Biochemist: This site on a bacterial putative heavy-metal chelation domain-containing protein mixes nonpolar side chains with charges of both signs. How does a binder cover the greasy parts without stranding those charges away from water?

The target is: MLEIYNKLKNSLREHAEKNDLFGKKVAIKFKTLTPTEAIGNPEDQDYPIIKGKEKMVEAEFEGCKGQAFTDEYGNASYTIHEILDLELNSNRKRAEFIATFNAVYRYLGLCDKTVHCRDSEPGQCGRDLLKVIDPDKKILLVGLQPRLLEAIASRQEIRVIDLDPDNTGKVKFGITVETEDKTSEGIKWCDELFVTGSTIVNGTIDRFLNIGKPVTFFGVTISAPAVVLDLNTYCSLGH

The starting minibinder is: NKEFIIRIELMYKLADEQDDYSPKRIEKFKKRLLEYKEKAEKITDPEELKALKNEHKDAIYEFYFPQ

A model of the two together, with the target as the first chain:
């Protein structure tokens, strides 16, 4: 945990020194997405899945925005120096840091797609994935994204893990949603993984780094961190 | 058999939503999927079900990766 966050802090500190950003302010606010904003063109069976999961913080830095999905949030204002001093020991503090990281890297032109998109890109992400992924591969999906689950479940072996107790134990698209304690078993079972970028906020991302299997991250939360950590990404759902 | 039938129905929906494949290619695949669903509803022998699942997988390969 601490090693990857230290790497991100060091990268941000270097950019802040180079560009004289330490004293500049970031404003952080809580946001809630509508179902359409969250997954574009939602179907009736999607509403129970996405309700309560569409919460995020948005950092605004020098006119640029960066977002992070989180279950712990609040409004805040920081200097970049204060952001670098945050102890990243809670979901709230990690979300504030990551949202700021996304906003600053957007501002510097080092990444894009840090703000969640309103169109039907989730459905297209699922359909496009089926054109490139090998149908013989066993997939572990970490984080319940309805359009990715639907697409992969349509033709190949998939297991899905989610942290939300409202989802675990339920059947979605013919697949039982498993609890987090099945993660090690799922990793052994699968040929490759698709992992929500929000794992960098909830502190579980280390389980999916350097594991000897292909891992692809999805969602806007991981956009700038993926550049620094050299992560594969797909279906950011952002602009 | 219920899980397999659900998978066939999901694939039917997704194939129908393809916007860059020809209508003839899509309709051919959809007809095969309906045939597989009808057979899956009647099969009770696990070996016959396994063979049908392999045919379904081959059809998926032909649809997405035709050479």
């Amino acid at each position: 945990m601490l090693e990857i966050y230290n790497k991100l802090k060091n990268s941000l500190r270097e950019h802040a020194e180079k560009n004289d950003l330490f004293g500049k302010k970031v404003a952080i606010k809580f946001k809630t997405l509508t179902p359409t904003e969250a997954i574009g063109n939602p179907e009736d069976q999607d509403y129970p899945i996405i309700k309560g999961k569409e919460k995020m913080v948005e950092a605004e830095f020098e006119g640029c925005k960066g977002q992070a999905f989180t279950d712990e949030y609040g409004n805040a204002s920081y200097t970049i120096h204060e952001i670098l001093d945050l102890e990243l020991n809670s979901n709230r503090k990690r979300a504030e840091f990551i949202a700021t990281f996304n906003a600053v890297y957007r501002y510097l032109g080092l990444c894009d797609k840090t703000v969640h998109c309103r169109d039907s890109e989730p459905g297209q992400c699922g359909r496009d994935l089926l054109k490139v992924i090998d149908p013989d591969k066993k997939i572990l999906l970490v984080g319940l994204q309805p359009r990715l689950l639907e697409a992969i479940a349509s033709r190949q072996e998939i297991r899905v893990i989610d942290l939300d107790p409202d989802n675990t134990g339920k059947v979605k698209f013919g697949i039982t949603v498993e609890t987090e304690d099945k993660t090690s078993e799922g990793i052994k079972w699968c040929d490759e993984l698709f992992v929500t970028g929000s794992t960098i906020v909830n502190g579980t991302i280390d389980r999916f780094l350097n594991i000897g299997k292909p891992v692809t991250f999805f969602g806007v939360t991981i956009s700038a961190p993926a550049v620094v950590l050299d992560l594969n990404t797909y279906c950011s759902l952002g602009h | 058999n219920k899980e397999f039938i659900i998978r066939i129905e999901l694939m039917y929906k997704l194939a129908d939503e393809q916007d860059d494949y020809s209508p003839k290619r899509i309709e051919k695949f959809k007809k095969r999927l309906l045939e597989y669903k009808e057979k899956a509803e009647k099969i009770t022998d696990p070996e016959e079900l396994k063979a049908l699942k392999n045919e379904h997988k081959d059809a998926i390969y032909e649809f997405y990766f035709p050479q």

Structural biologist: The structures and binding effects here are computed, not measured, and may be mistaken.

Biochemist: Does the substitution K13Y hold the target more firmly than the starting design does?

Structural biologist: No, far less firmly, by prediction. Lys13, on the binder's first helix, forms salt bridges with the target's Glu43 and Glu150. Tyrosine has no positive charge to offer them, which may be why no reliable binding pose emerges.

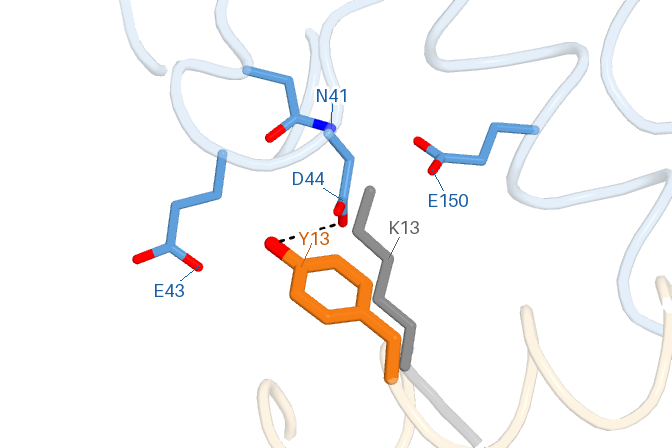
K13Y near target Glu43 and Glu150, with the old side chain gray, the new one orange and target residues blue. Here and below, any dashes link polar atoms that lie close in one sampled model; the discussion ignores those that don't recur across predictions.

Biochemist: If we introduce L10Q, should we expect improvement?

Structural biologist: No, expect a steep decline. Leu10, also on the first helix, rests against target Ala153, Ser154 and Phe173. With glutamine the binder's placement becomes uncertain, probably because a polar amide suits this largely nonpolar patch poorly.

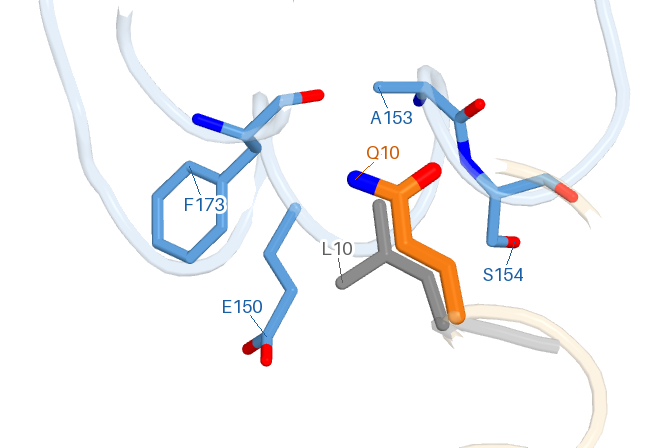
L10Q overlaid on the earlier pose, beside target Ala153, Ser154 and Phe173.

Biochemist: Rank R7M+I60V+Y64L against the working design, the best so far.

Structural biologist: The working design is predicted to bind far more strongly. Its Arg7 touches target Ser154, while on its third helix Ile60 meets target Arg155 and Tyr64 meets target Leu130 and Lys131. The variant has no dependable pose, and this step cannot apportion the blame.

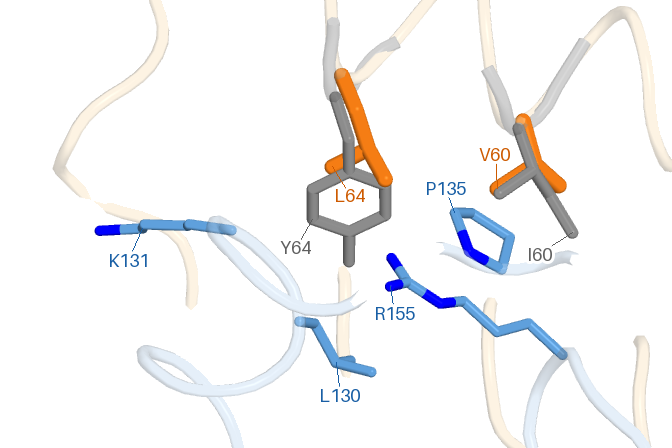
Y64L and I60V overlaid on the earlier pose, near target Leu130, Lys131 and Arg155.

Biochemist: Where does E9D+D16S+K24E land?

Structural biologist: Above the working design in the predictions, so all three are kept. Binder positions 9 and 16 lie on the first helix and 24 on the second. None steadily touches the target before or after, so contacts don't explain the gain.

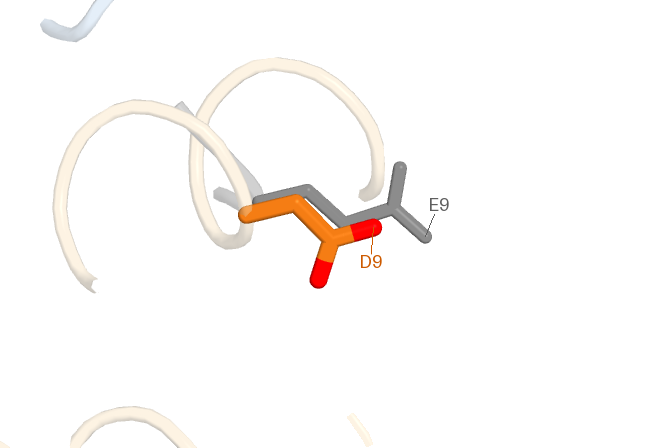
E9D, with no target residue close enough to draw.

Biochemist: Is L10R an improvement or a regression?

Structural biologist: A large predicted regression, with no trustworthy pose. Arginine would bring a charge to where leucine meets target Ala153, Ser154 and Phe173, and burying it is probably costly.

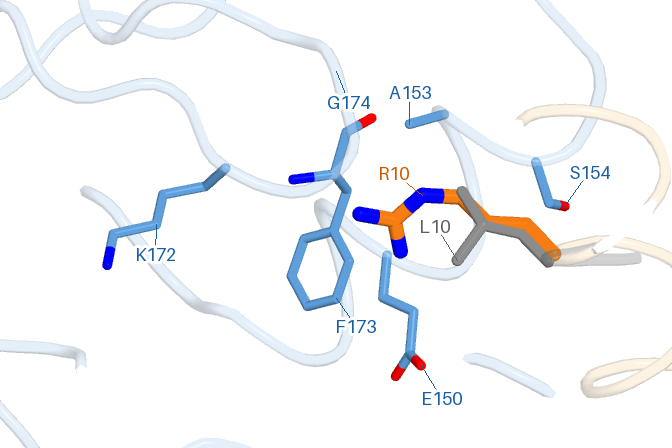
L10R overlaid on the earlier pose, near target Ala153, Ser154 and Phe173.

Biochemist: I'm curious whether R7M+I60V+Y61E grips the target more firmly.

Structural biologist: No, much less firmly as modelled, and its placement is unresolved. In the working design, Arg7 now hydrogen-bonds to the target's Gln156 backbone, and Ile60 leans on target Arg155. Tyr61, on the binder's third helix, lies against target Pro135 and hydrogen-bonds to Asp134 and Asp136. Glutamate could repel those aspartates, but its effect isn't isolated.

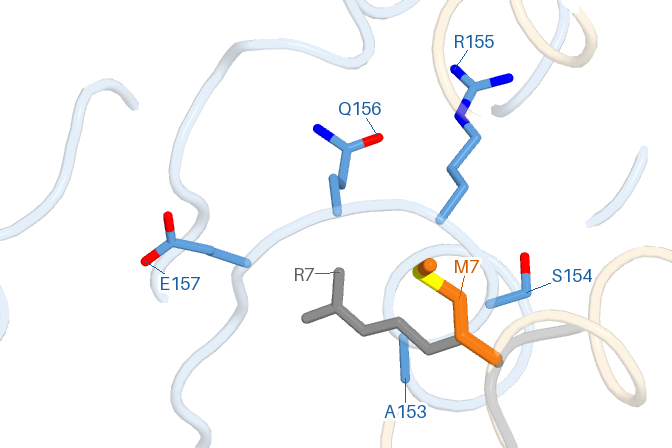
R7M overlaid on the earlier pose, near target Ser154, Arg155 and Gln156.

Biochemist: Should we expect K13S to improve the binder?

Structural biologist: No, expect a large decline, with no settled pose. Small serine fares like bulky tyrosine, suggesting that what matters is lysine's charge reaching target Glu43 and Glu150.

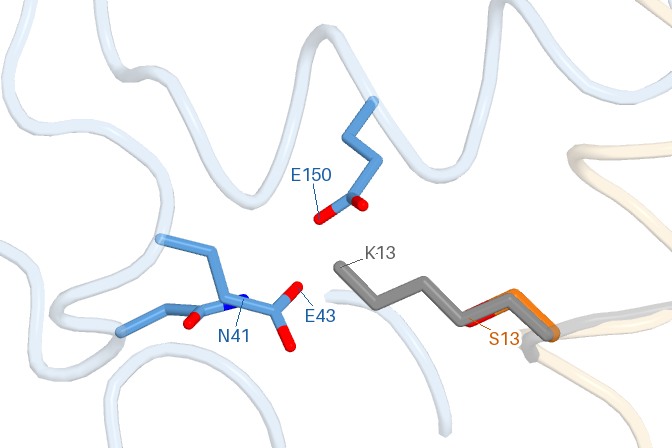
K13S overlaid on the earlier pose, near target Asn41, Glu43 and Glu150.

Biochemist: Which binds more strongly, F65S or the working design?

Structural biologist: The working design, by a wide predicted margin. Phe65, in the loop after the binder's third helix, covers target Lys131 and Pro135, whereas serine makes no lasting contact. Binder Met11 also loses its packing, binder Tyr61 loses its bond to target Asp134, and binder Asp20 nears the like-charged target Asp128. The ring seems to steady the wider interface.

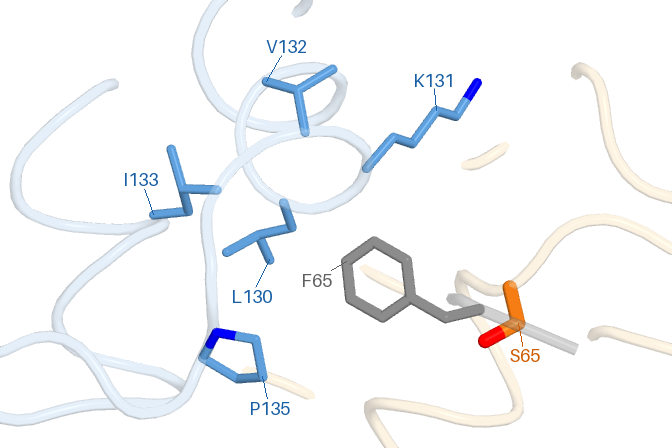
F65S beside target Lys131 and Pro135.

Biochemist: Where does L10Y+L14I+E17W fall relative to the working design?

Structural biologist: Far below it, as computed, without a credible pose. Along the binder's first helix, Leu10 fits against target Phe173, Leu14 touches target Ala151, and Glu17 pairs with target Arg127. Tryptophan cannot keep that salt bridge and tyrosine may crowd the patch, but the effects are entangled.

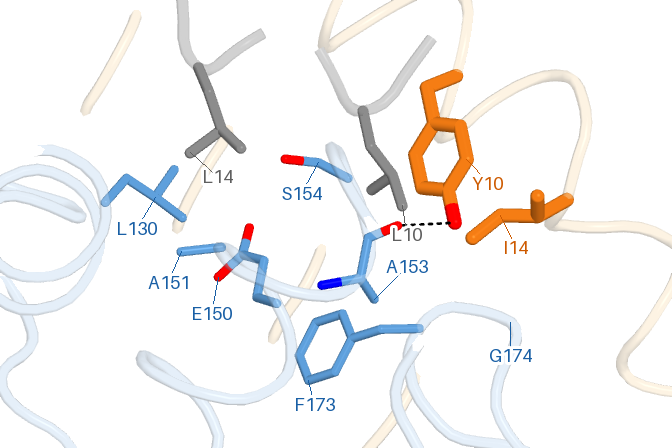
L10Y and L14I near target Ala151, Ala153 and Phe173.

Biochemist: For binding, is L10S a gain or a loss?

Structural biologist: A large predicted loss, again with uncertain placement. Serine is probably too small and polar to replace leucine against target Ala153, Ser154 and Phe173. Like glutamine and arginine, it gives up a hydrophobic fit.

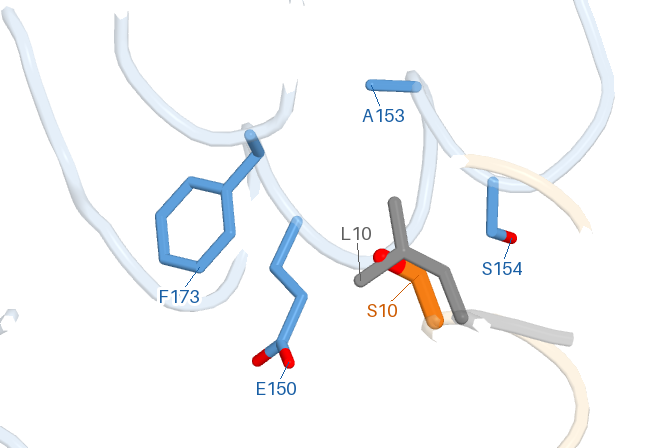
L10S beside target Ala153, Ser154 and Phe173.

Biochemist: Does R7M alone leave the target more firmly bound?

Structural biologist: Yes, more firmly by prediction, and it is kept. Arginine touches target Ser154 and Gln156, bonding to the latter's backbone. Methionine gives up that bond and settles against target Ser154 and Arg155, while binder Ile60 gains contact with target Pro135. A neutral, flexible chain plausibly sits better beside the target's arginine. The earlier combinations containing R7M therefore probably suffer from their other substitutions, or from how these interact.

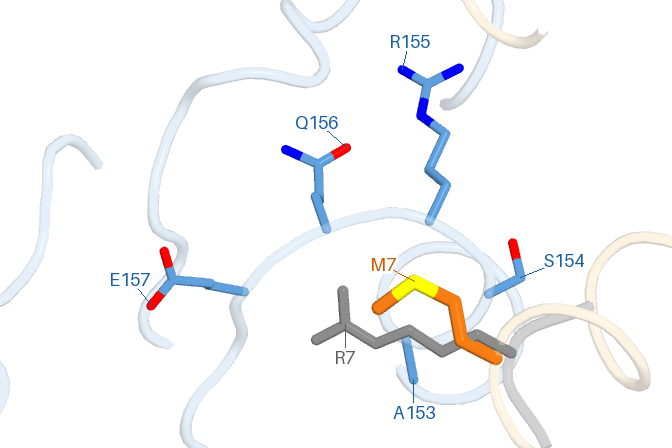
R7M beside target Ser154, Arg155 and Gln156.

Biochemist: If we introduce E3R, should the binder improve?

Structural biologist: Yes, improvement is expected, and it joins the working design. Glu3, early in the binder's first helix, has no steady partner, and arginine only grazes target Gln156, Gly174 and Ile175. Binder Lys57 also gains a hydrogen bond to the target's Arg155 backbone, so the benefit may be indirect.

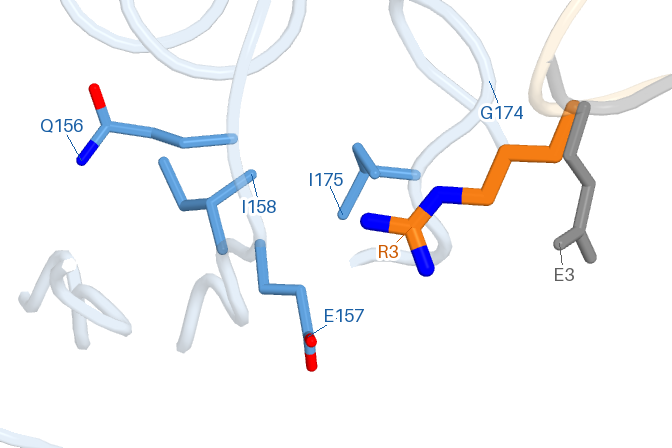
E3R near target Gln156, Gly174 and Ile175.

Biochemist: Rank L14I against the working design.

Structural biologist: They look about equivalent in the predictions, so leucine stays. It contacts target Glu150 and Ala151; isoleucine keeps only Glu150, and binder Met11 loses touch with target Arg155. A similar hydrophobic side chain seems tolerable here.

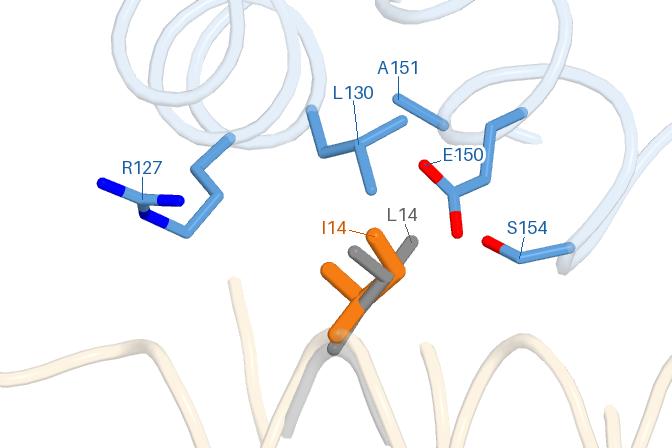
L14I beside target Glu150 and Ala151.

Biochemist: Where does K2E+L14I+Y61Q land?

Structural biologist: Roughly on par, as modelled, and it isn't adopted. Binder position 2, on the first helix, has no steady contact either way, and isoleucine here keeps both target Glu150 and Ala151. Glutamine merely brushes target Asp134, Pro135 and Asp136, losing tyrosine's hydrogen bonds. Binder Lys57 loses its backbone bonds too, and Ile60 its contact with target Pro135. The contacts don't explain why this costs so little.

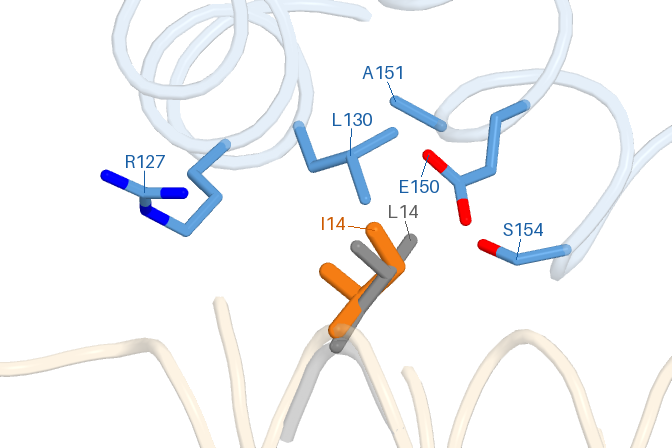
L14I near target Arg127, Glu150 and Ala151.

Biochemist: Is R3E+I6M+L10S an improvement or a regression?

Structural biologist: A large predicted regression, with no reliable pose. It undoes the binder's Arg3, alters its first-helix Ile6, which rests on target Gly174, and takes its Leu10 from the target's Phe173 patch. L10S is damaging alone and could suffice, though the others may contribute.

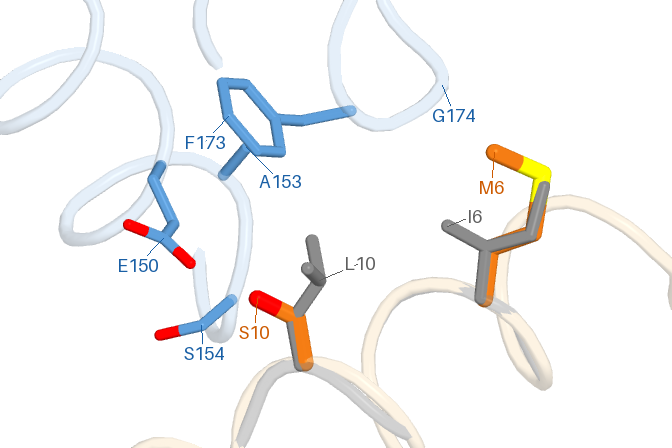
L10S and I6M overlaid on the earlier pose, near target Ala153, Phe173 and Gly174.

Biochemist: Which design comes out best overall?

Structural biologist: The one carrying E3R+R7M+E9D+D16S+K24E, predicted to bind far better than the start, with a confidently modelled interface.

Its sequence is: NKRFIIMIDLMYKLASEQDDYSPERIEKFKKRLLEYKEKAEKITDPEELKALKNEHKDAIYEFYFPQ

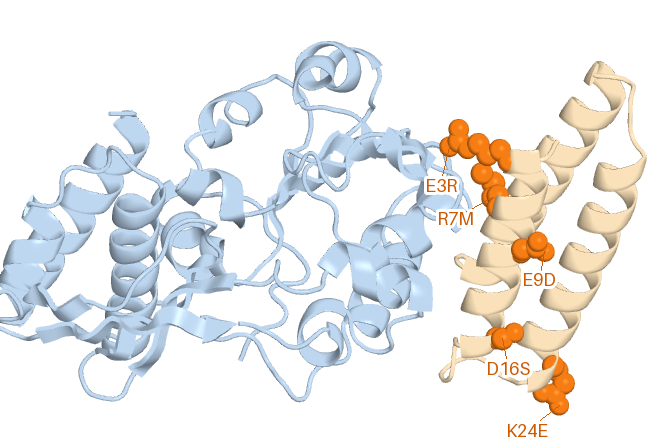
The final complex, with the target pale blue, the binder pale orange and side chains that differ from the start as orange spheres.

Biochemist: So what does this target want from a binder?

Structural biologist: The predictions favor nonpolar packing flanked by matched charges. The clearest binder positions are Leu10 against target Ala153, Ser154 and Phe173, positive Lys13 between target Glu43 and Glu150, and aromatic Phe65 over target Lys131 and Pro135. They also prefer methionine at binder position 7 and arginine at 3, while 14 accepts leucine or isoleucine.

Binder Glu17 and Asp20 pair with target Arg127 and Lys131, and binder Ile60, Tyr61 and Tyr64 add packing, though none is tested alone and glutamine at 61 is tolerated in one combination. The predictions argue against polar or charged residues at 10, removing the charge at 13, trading the ring at 65 for a small polar group and, more tentatively, placing an acid at 61.